The starting design is an antibody Fv directed at a CBS domain-containing protein from Methylococcales. Its CDR-H3 lies along an exposed strand of the target, while the other loops meet the surrounding surface. All structures and binding effects here are computed, not measured, and may be mistaken.

Target sequence: MLTKIKVSDYMSTTLVTFTESTNIFEAIKTMVKARITSAPVLNETGQIVGIFSERDCMNIAIDATYNQVMGGSVGEYMSSKVVSIKAESSILEVANRFNSSNIRSFPVYDDDGFVGMISRTDVLRAIAAF

Starting design: VH: QVQLVQSGAEVKKPGASVKVSCKASGYTGILNYFHWVRQAPGQGLEWMGTINLNSGKTNYAQKFQGRVSMTRDTSTSTVYMELSSLRYEDTAVYYCARIWGEQLPGGIKIFFGGLGYWGQGTLVTVSS VL: QSVLTQPASVSGSPGQSITISCTGTSSVMRNEEGLSWYQQHPGKAPKLMIYEVSKRASGVSSRFSGSKSGNTASLTISGLQAEDEADYYCFSLKNYKYGVFGGGTKLTVL

Structure prediction before any mutation:
Amino acid sequence: MLTKIKVSDYMSTTLVTFTESTNIFEAIKTMVKARITSAPVLNETGQIVGIFSERDCMNIAIDATYNQVMGGSVGEYMSSKVVSIKAESSILEVANRFNSSNIRSFPVYDDDGFVGMISRTDVLRAIAAF
Amino acid sequence: QVQLVQSGAEVKKPGASVKVSCKASGYTGILNYFHWVRQAPGQGLEWMGTINLNSGKTNYAQKFQGRVSMTRDTSTSTVYMELSSLRYEDTAVYYCARIWGEQLPGGIKIFFGGLGYWGQGTLVTVSS
Amino acid sequence: QSVLTQPASVSGSPGQSITISCTGTSSVMRNEEGLSWYQQHPGKAPKLMIYEVSKRASGVSSRFSGSKSGNTASLTISGLQAEDEADYYCFSLKNYKYGVFGGGTKLTVL
């Protein structure tokens, strides 16, 4: 029953974080090496101020090709609108959220703050194990 | 460089309580989980529970529910484990341990699901 | 006994390879992000050797490797040396919060 499977059961907990000043090419290298599709961007107090995603990586590659961008920061390319999911939410609730949006990953939080990332692939893993 | 320094050895009588401290240095930020692990003489490692230094939220192993209390002091970056109603079998070395991570150039941080930093251990002896 | 089952002891001669197993349920072993191995010499705190099934912690010799097949994780030590004589523990950590150790394996080097 997908209503009883929690986000915290399938979210990724090997976490990568960036800052707004992180160099975009170092961020891309890190995401490729870690095989992740997005990572939160934190300010100096540890608050999430954005999400840097594989879509942003693709936009950087396009800019590098057409506009010869040779540098830049994560803050320049990140999405500043952060939509997050509670760890105790059901997999069904998250599946509905993915189905109704273009968002490919959500930061997951609980009473401890940011604790994971949940992707469409993670939801599929939960369905396959059901 | 992350370091964990624990309080000194203790001798207690059965039925008493003990409170062990673990002072952390060299890290601030998110995912600030501290684990308590004990090891009785000649025995294996036994996980007792966790506390998040930032939130104060705790999670205890079933075996210790009702006897263990973990607390923290954010101003000194210190976590505490208190074990009550002590028995002879509670004689052990008590370790604090912390989640491991990497800090890369440009503010990149990576957090892993392993206990990379360990205190020196605190021997608690329960004897009459 | 432990949710994670390890052999009580293993032994090998200098220069040989040995493997220490850790077996759990499918739900526990599926959590690869939380699977790690620790070395402990007598009187010392444990040391993280391998995390995420197969990744070496900083400063750990390439003689140590990890793998998983089905519900069994394995720690392999190649080129066995006297200093490798220690206790070895597997550990499963869910969501940074819920941990369990295997029973431990005493490695003797002949």

Numbering is sequential along each chain. Heavy-chain K109 and F111 pair backbone to backbone with target T17 and L15. Heavy-chain Y33, N52, S55 and K57 and light-chain K97 surround an acidic loop, target D110 to D112. The light chain also covers much of target S8 to T14.

## Step 1: Heavy-chain 55 and 104

The heavy-chain mutations are S to P at position 55, which hydrogen-bonds to target D112, and L to I at position 104, which has no steady target contact. The variant ranks far lower than the start, and its pose is uncertain. Proline lacks the hydroxyl and restricts the backbone, a plausible cost, although the second mutation may contribute.

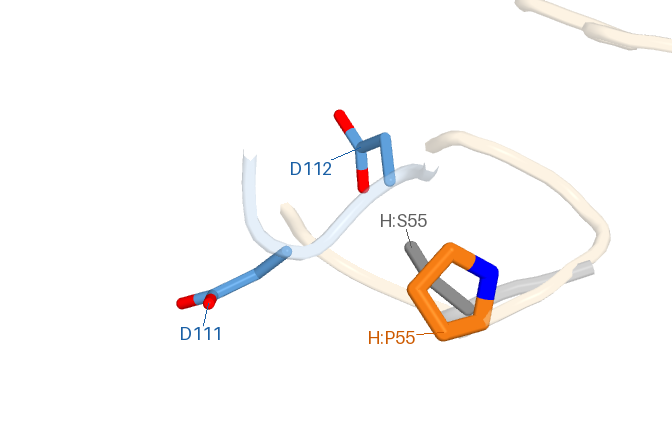
Heavy-chain S to P at position 55 is overlaid on the earlier pose, with the old side chain gray, the new one orange, and target D111 and D112 blue. Dashes in these pictures mark polar contacts in a single prediction; the text follows the consensus of the predictions, so the two can differ.

## Step 2: Heavy-chain 52, 104 and 111

The heavy chain takes N to I at position 52, L to I at position 104 and F to W at position 111. Its N52 rests against target D112, and its F111 against target L15. This combination underperforms badly in silico. With no reliable placement, we can only suspect that isoleucine suits the acidic loop poorly or that tryptophan crowds the strand.

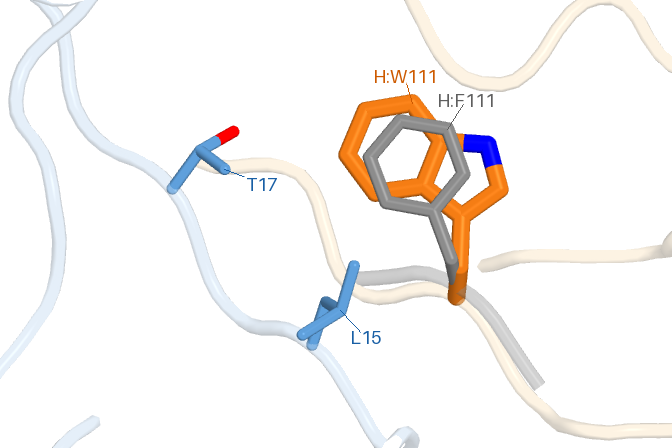
Heavy-chain F to W at position 111 appears with target L15 and T17.

## Step 3: Heavy-chain 106 and 107

Adjacent heavy-chain glycines change: G to V at position 106, whose backbone hydrogen-bonds to target T22, and G to T at position 107, which grazes target T17 to T19 and T22. The pair is predicted to destabilize the complex greatly. No dependable pose emerges; perhaps the loop needs a conformation that beta-branched residues resist.

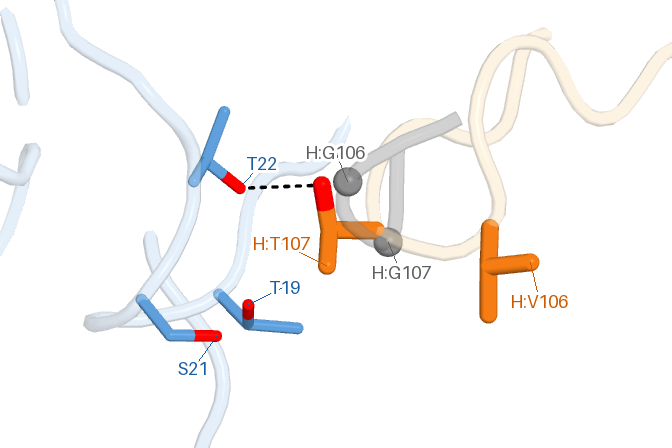
Heavy-chain G to V at position 106 and G to T at position 107 are drawn with target T19, S21 and T22.

## Step 4: Heavy-chain 30 and 33

In CDR-H1, I to F at position 30 accompanies Y to N at position 33. The isoleucine lies against target L42 and F114, and the tyrosine hydrogen-bonds to target D112. The variant comes out far behind in the prediction. Its contacts are unresolved, but phenylalanine may be too bulky, or asparagine too short to reach.

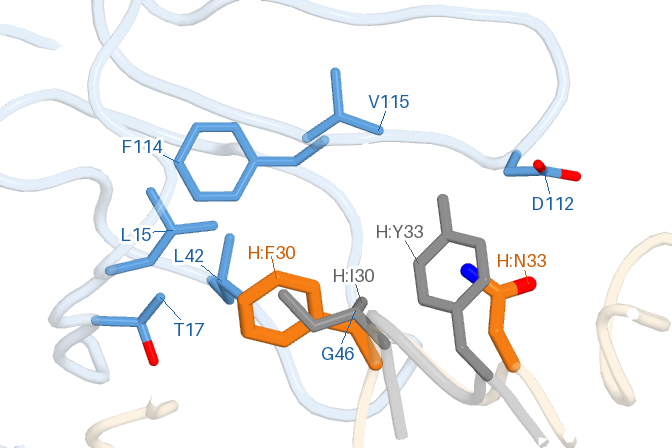
Heavy-chain I to F at position 30 and Y to N at position 33 appear with target L42, D112 and F114.

## Step 5: Heavy-chain 31 and 52

Next come heavy-chain L to P at position 31, which contacts target V115, and N to Q at position 52, beside target D112. The result ranks much lower and cannot be placed with confidence. Proline could distort CDR-H1, and the longer amide could fit poorly.

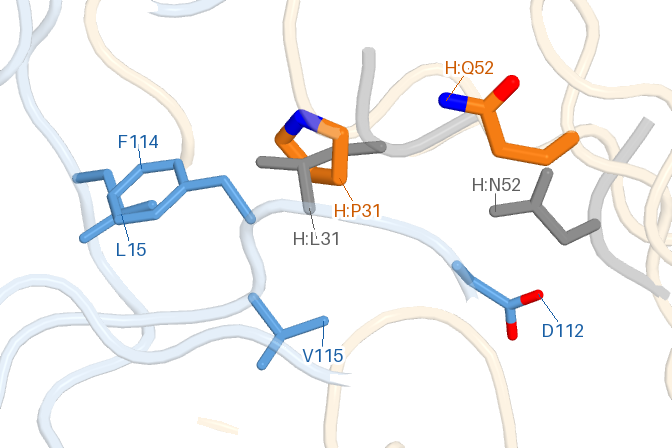
Heavy-chain L to P at position 31 and N to Q at position 52 are shown with target L15, D112, F114 and V115.

## Step 6: Heavy-chain 57 and 109

Heavy-chain K to R at position 57 is paired with K to Y at position 109. The first lysine forms a salt bridge with target D111; the second pairs with the backbone of target T17. The variant underperforms the start in silico. Both interactions survive, and the arginine also leans on target D111 and D112, so the contacts do not explain the loss.

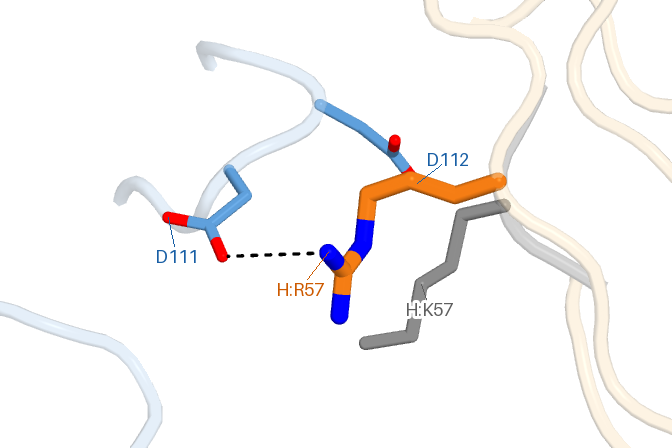
Heavy-chain K to R at position 57 is seen beside target D111 and D112.

## Step 7: Heavy-chain 104, 107 and 111

CDR-H3 receives L to I at position 104, G to I at position 107 and F to Y at position 111. Of the old residues, only the phenylalanine has a firm contact, with target L15. A large destabilization of the complex is predicted, with no trustworthy pose. Losing the glycine may hurt, as suspected in step 3, but heavy-chain I104 also recurs from steps 1 and 2, so the cause stays open.

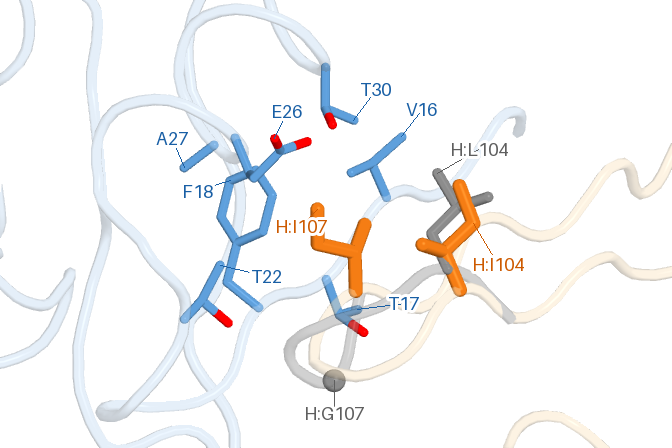
Heavy-chain L to I at position 104 and G to I at position 107 appear with target V16 to F18, T22 and E26.

## Step 8: Heavy-chain 52 and 112, light-chain 95

The mutations are heavy-chain N to K at position 52 and F to S at position 112, plus light-chain N to L at position 95. The old residues touch target D112, T14 and M11 respectively, and the last also hydrogen-bonds to the backbone of target S8. The design comes out behind in the prediction.

The lysine bonds to the backbone of target D112, and the leucine meets target S8, M11 and V115. However, the serine only brushes target T13, while heavy-chain L31 and S55 lose their contacts. These losses probably outweigh the gains.

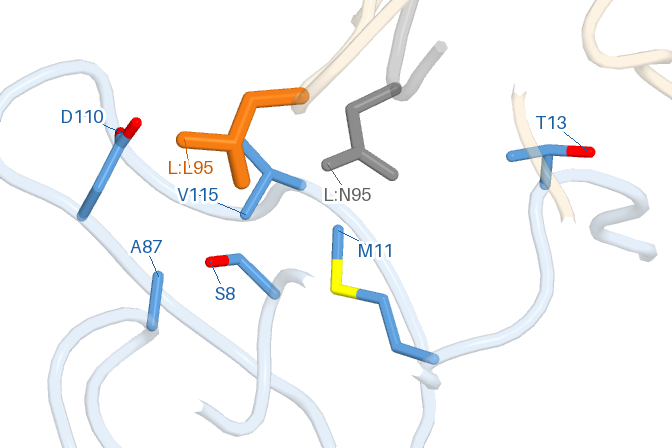
Light-chain N to L at position 95 is drawn with target S8, M11 and V115.

## Step 9: Heavy-chain 57 and 112

Heavy-chain K to R at position 57 returns, now with F to Y at position 112. The lysine bridges to target D111, and the phenylalanine covers target T14. This variant ranks higher and becomes the running best.

The arginine lies against target D111 and D112, with its salt bridge now to the latter. The tyrosine keeps the ring on target T14, and its hydroxyl may suit this polar surface. Since step 6 contains the same arginine, the accompanying mutation seems to matter, though neither is tested alone.

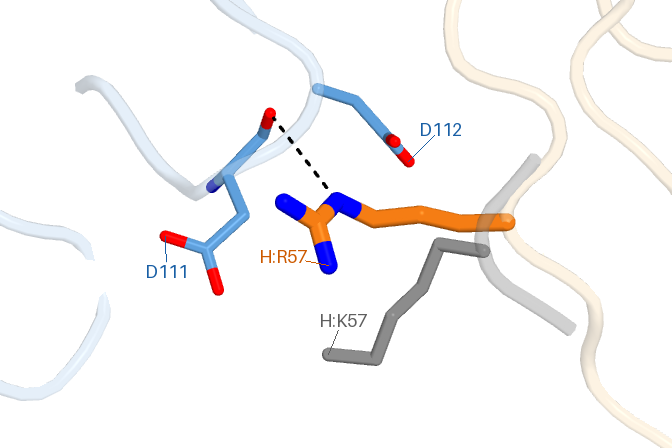
Target D111 and D112 are shown with heavy-chain K to R at position 57.

## Step 10: Heavy-chain 103, light-chain 33

Heavy-chain Q to R at position 103 joins light-chain E to R at position 33. The glutamine has no lasting target contact, whereas the glutamate hydrogen-bonds along target S12 to T14. Together they are predicted to destabilize the complex.

Light-chain R33 gains a salt bridge with target D122, but leaves target T14 and approaches the positive target R125. A carboxylate probably suits this run of hydroxyls and backbone amides better.

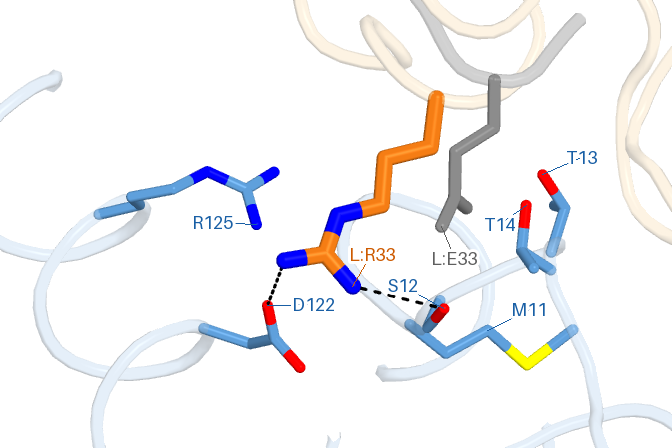
Light-chain E to R at position 33 appears with target M11 to T14, D122 and R125.

## Step 11: Heavy-chain 100 and 102, light-chain 98

Here the mutations are heavy-chain W to L at position 100 and E to I at position 102, with light-chain Y to H at position 98. None of the old residues steadily touches the target. The variant outperforms the running best in silico, and all three are carried forward.

The new residues make no steady contact either. Better loop support, or less negative charge facing an acidic site, is a possible but untested reason.

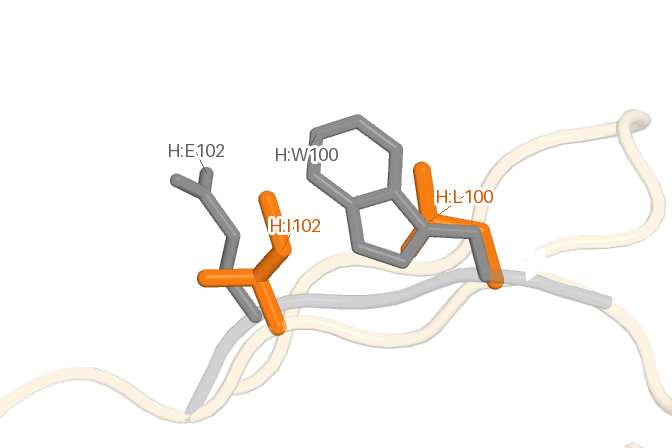
Heavy-chain W to L at position 100 and E to I at position 102 are shown, with no target residue close enough to draw.

## Step 12: Heavy-chain 55 and 110

The heavy chain takes S to D at position 55, which hydrogen-bonds to target D112, and I to L at position 110, which sits on target V16. The design ranks far lower, and its placement is unreliable. Repulsion between the aspartates is a likely contributor, although leucine may also fit the strand less well.

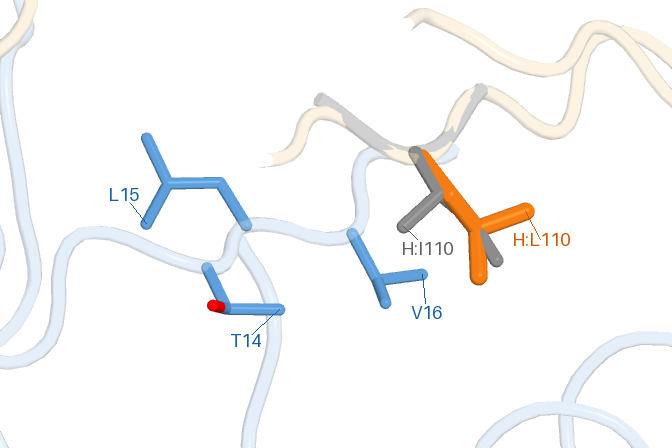
Heavy-chain I to L at position 110 is drawn with target T14, L15 and V16.

## Step 13: Heavy-chain 101, light-chain 57

Heavy-chain G to I at position 101 comes with light-chain A to P at position 57. Neither old residue holds a target contact. The pair comes out ahead in the prediction and joins the running best. The new residues also stay off the target, so contacts offer no explanation; both might stiffen their loops in a useful shape.

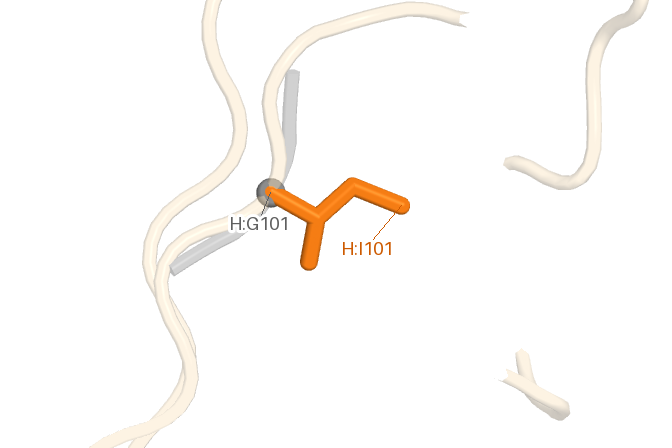
Heavy-chain G to I at position 101 appears with no target residue in drawing range.

## Step 14: Heavy-chain 106, light-chain 30 and 97

Heavy-chain G to A at position 106 is combined with light-chain R to K at position 30 and K to F at position 97. The glycine bonds to target T22, the arginine grazes target Y10, and light-chain K97 bridges to target D110 and D112. In silico, the variant underperforms the running best.

The alanine keeps the backbone bond and the new lysine still grazes target Y10, but the phenylalanine hardly reaches target D112. The lost charge is the likeliest cost, even though heavy-chain R57 takes over those salt bridges.

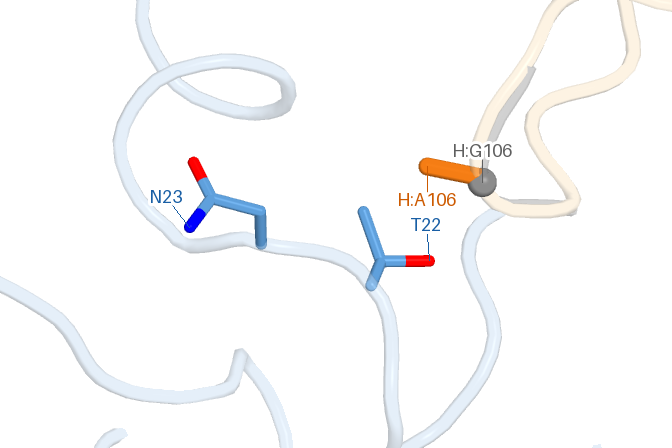
Heavy-chain G to A at position 106 is shown beside target T22 and N23.

## Step 15: Heavy-chain 31 and 55, light-chain 97

Heavy-chain L to K at position 31 and S to G at position 55 accompany light-chain K to L at position 97. The original leucine touches target V115, while the serine and lysine engage the acidic loop. The set is predicted to destabilize the complex severely.

Heavy-chain K31 reaches target L15 and the backbone of target V115, but the other new residues let go of the target. Weaker engagement of the acidic loop probably contributes, despite some compensation from heavy-chain N52 and R57.

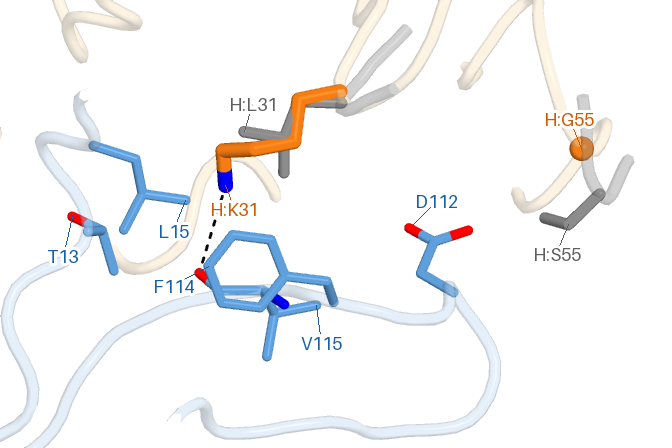
Heavy-chain L to K at position 31 and S to G at position 55 appear with target L15, D112, F114 and V115.

## Step 16: Heavy-chain 52 and 110

The heavy-chain mutations are N to K at position 52, against target D112, and I to W at position 110, against target V16. The prediction puts this variant far behind the running best.

The tryptophan hydrogen-bonds to target L15 and T17, but the pose shifts. The lysine only skims target D112 and F114, and the CDR-H1 contacts rearrange. The large ring may be displacing the binder, a cost that new local bonds need not repay.

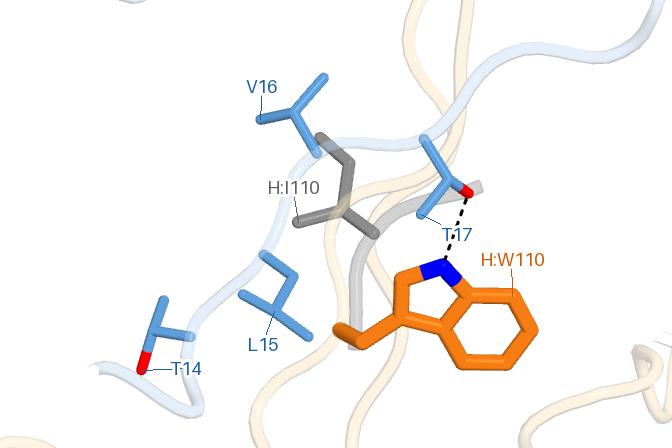
Heavy-chain I to W at position 110 is drawn with target T14 to T17.

## The final design and what the target wants

The overall best is the design from step 13, which ranks far higher than the start and has a confidently predicted interface. It carries heavy-chain R57, L100, I101, I102 and Y112, with light-chain P57 and H98.

Final design: VH: QVQLVQSGAEVKKPGASVKVSCKASGYTGILNYFHWVRQAPGQGLEWMGTINLNSGRTNYAQKFQGRVSMTRDTSTSTVYMELSSLRYEDTAVYYCARILIIQLPGGIKIFYGGLGYWGQGTLVTVSS VL: QSVLTQPASVSGSPGQSITISCTGTSSVMRNEEGLSWYQQHPGKAPKLMIYEVSKRPSGVSSRFSGSKSGNTASLTISGLQAEDEADYYCFSLKNYKHGVFGGGTKLTVL

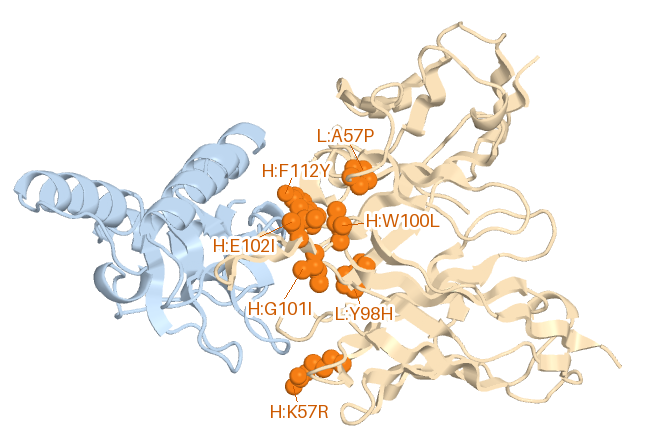
The final complex shows the target in pale blue, the binder in pale orange, and side chains that differ from the start as orange spheres.

Along the target strand, the predictions favor backbone pairing through heavy-chain 109 and 111, supported by heavy-chain I108, I110 and F111, an aromatic ring at heavy-chain 112, and glycines at heavy-chain 106 and 107. Aliphatic heavy-chain I30 and L31 cover the neighboring hydrophobic patch.

At the acidic loop, they favor hydroxyls at heavy-chain 33 and 55, a compact amide at heavy-chain 52, and positive charges at heavy-chain 57 and light-chain 97. Light-chain E33, E52, N95 and Y96 supply hydrogen bonds along target S8 to T14, and light-chain K94 pairs with target D9.

The predictions discourage enlarging the CDR-H3 residues at heavy-chain 106, 107, 110 and 111, putting proline at contact positions, and replacing the acidic loop's partners with acidic or nonpolar residues. The computed gains come from conservative changes at the interface and from mutations outside it. Because every step combines mutations, these preferences for individual positions remain inferences.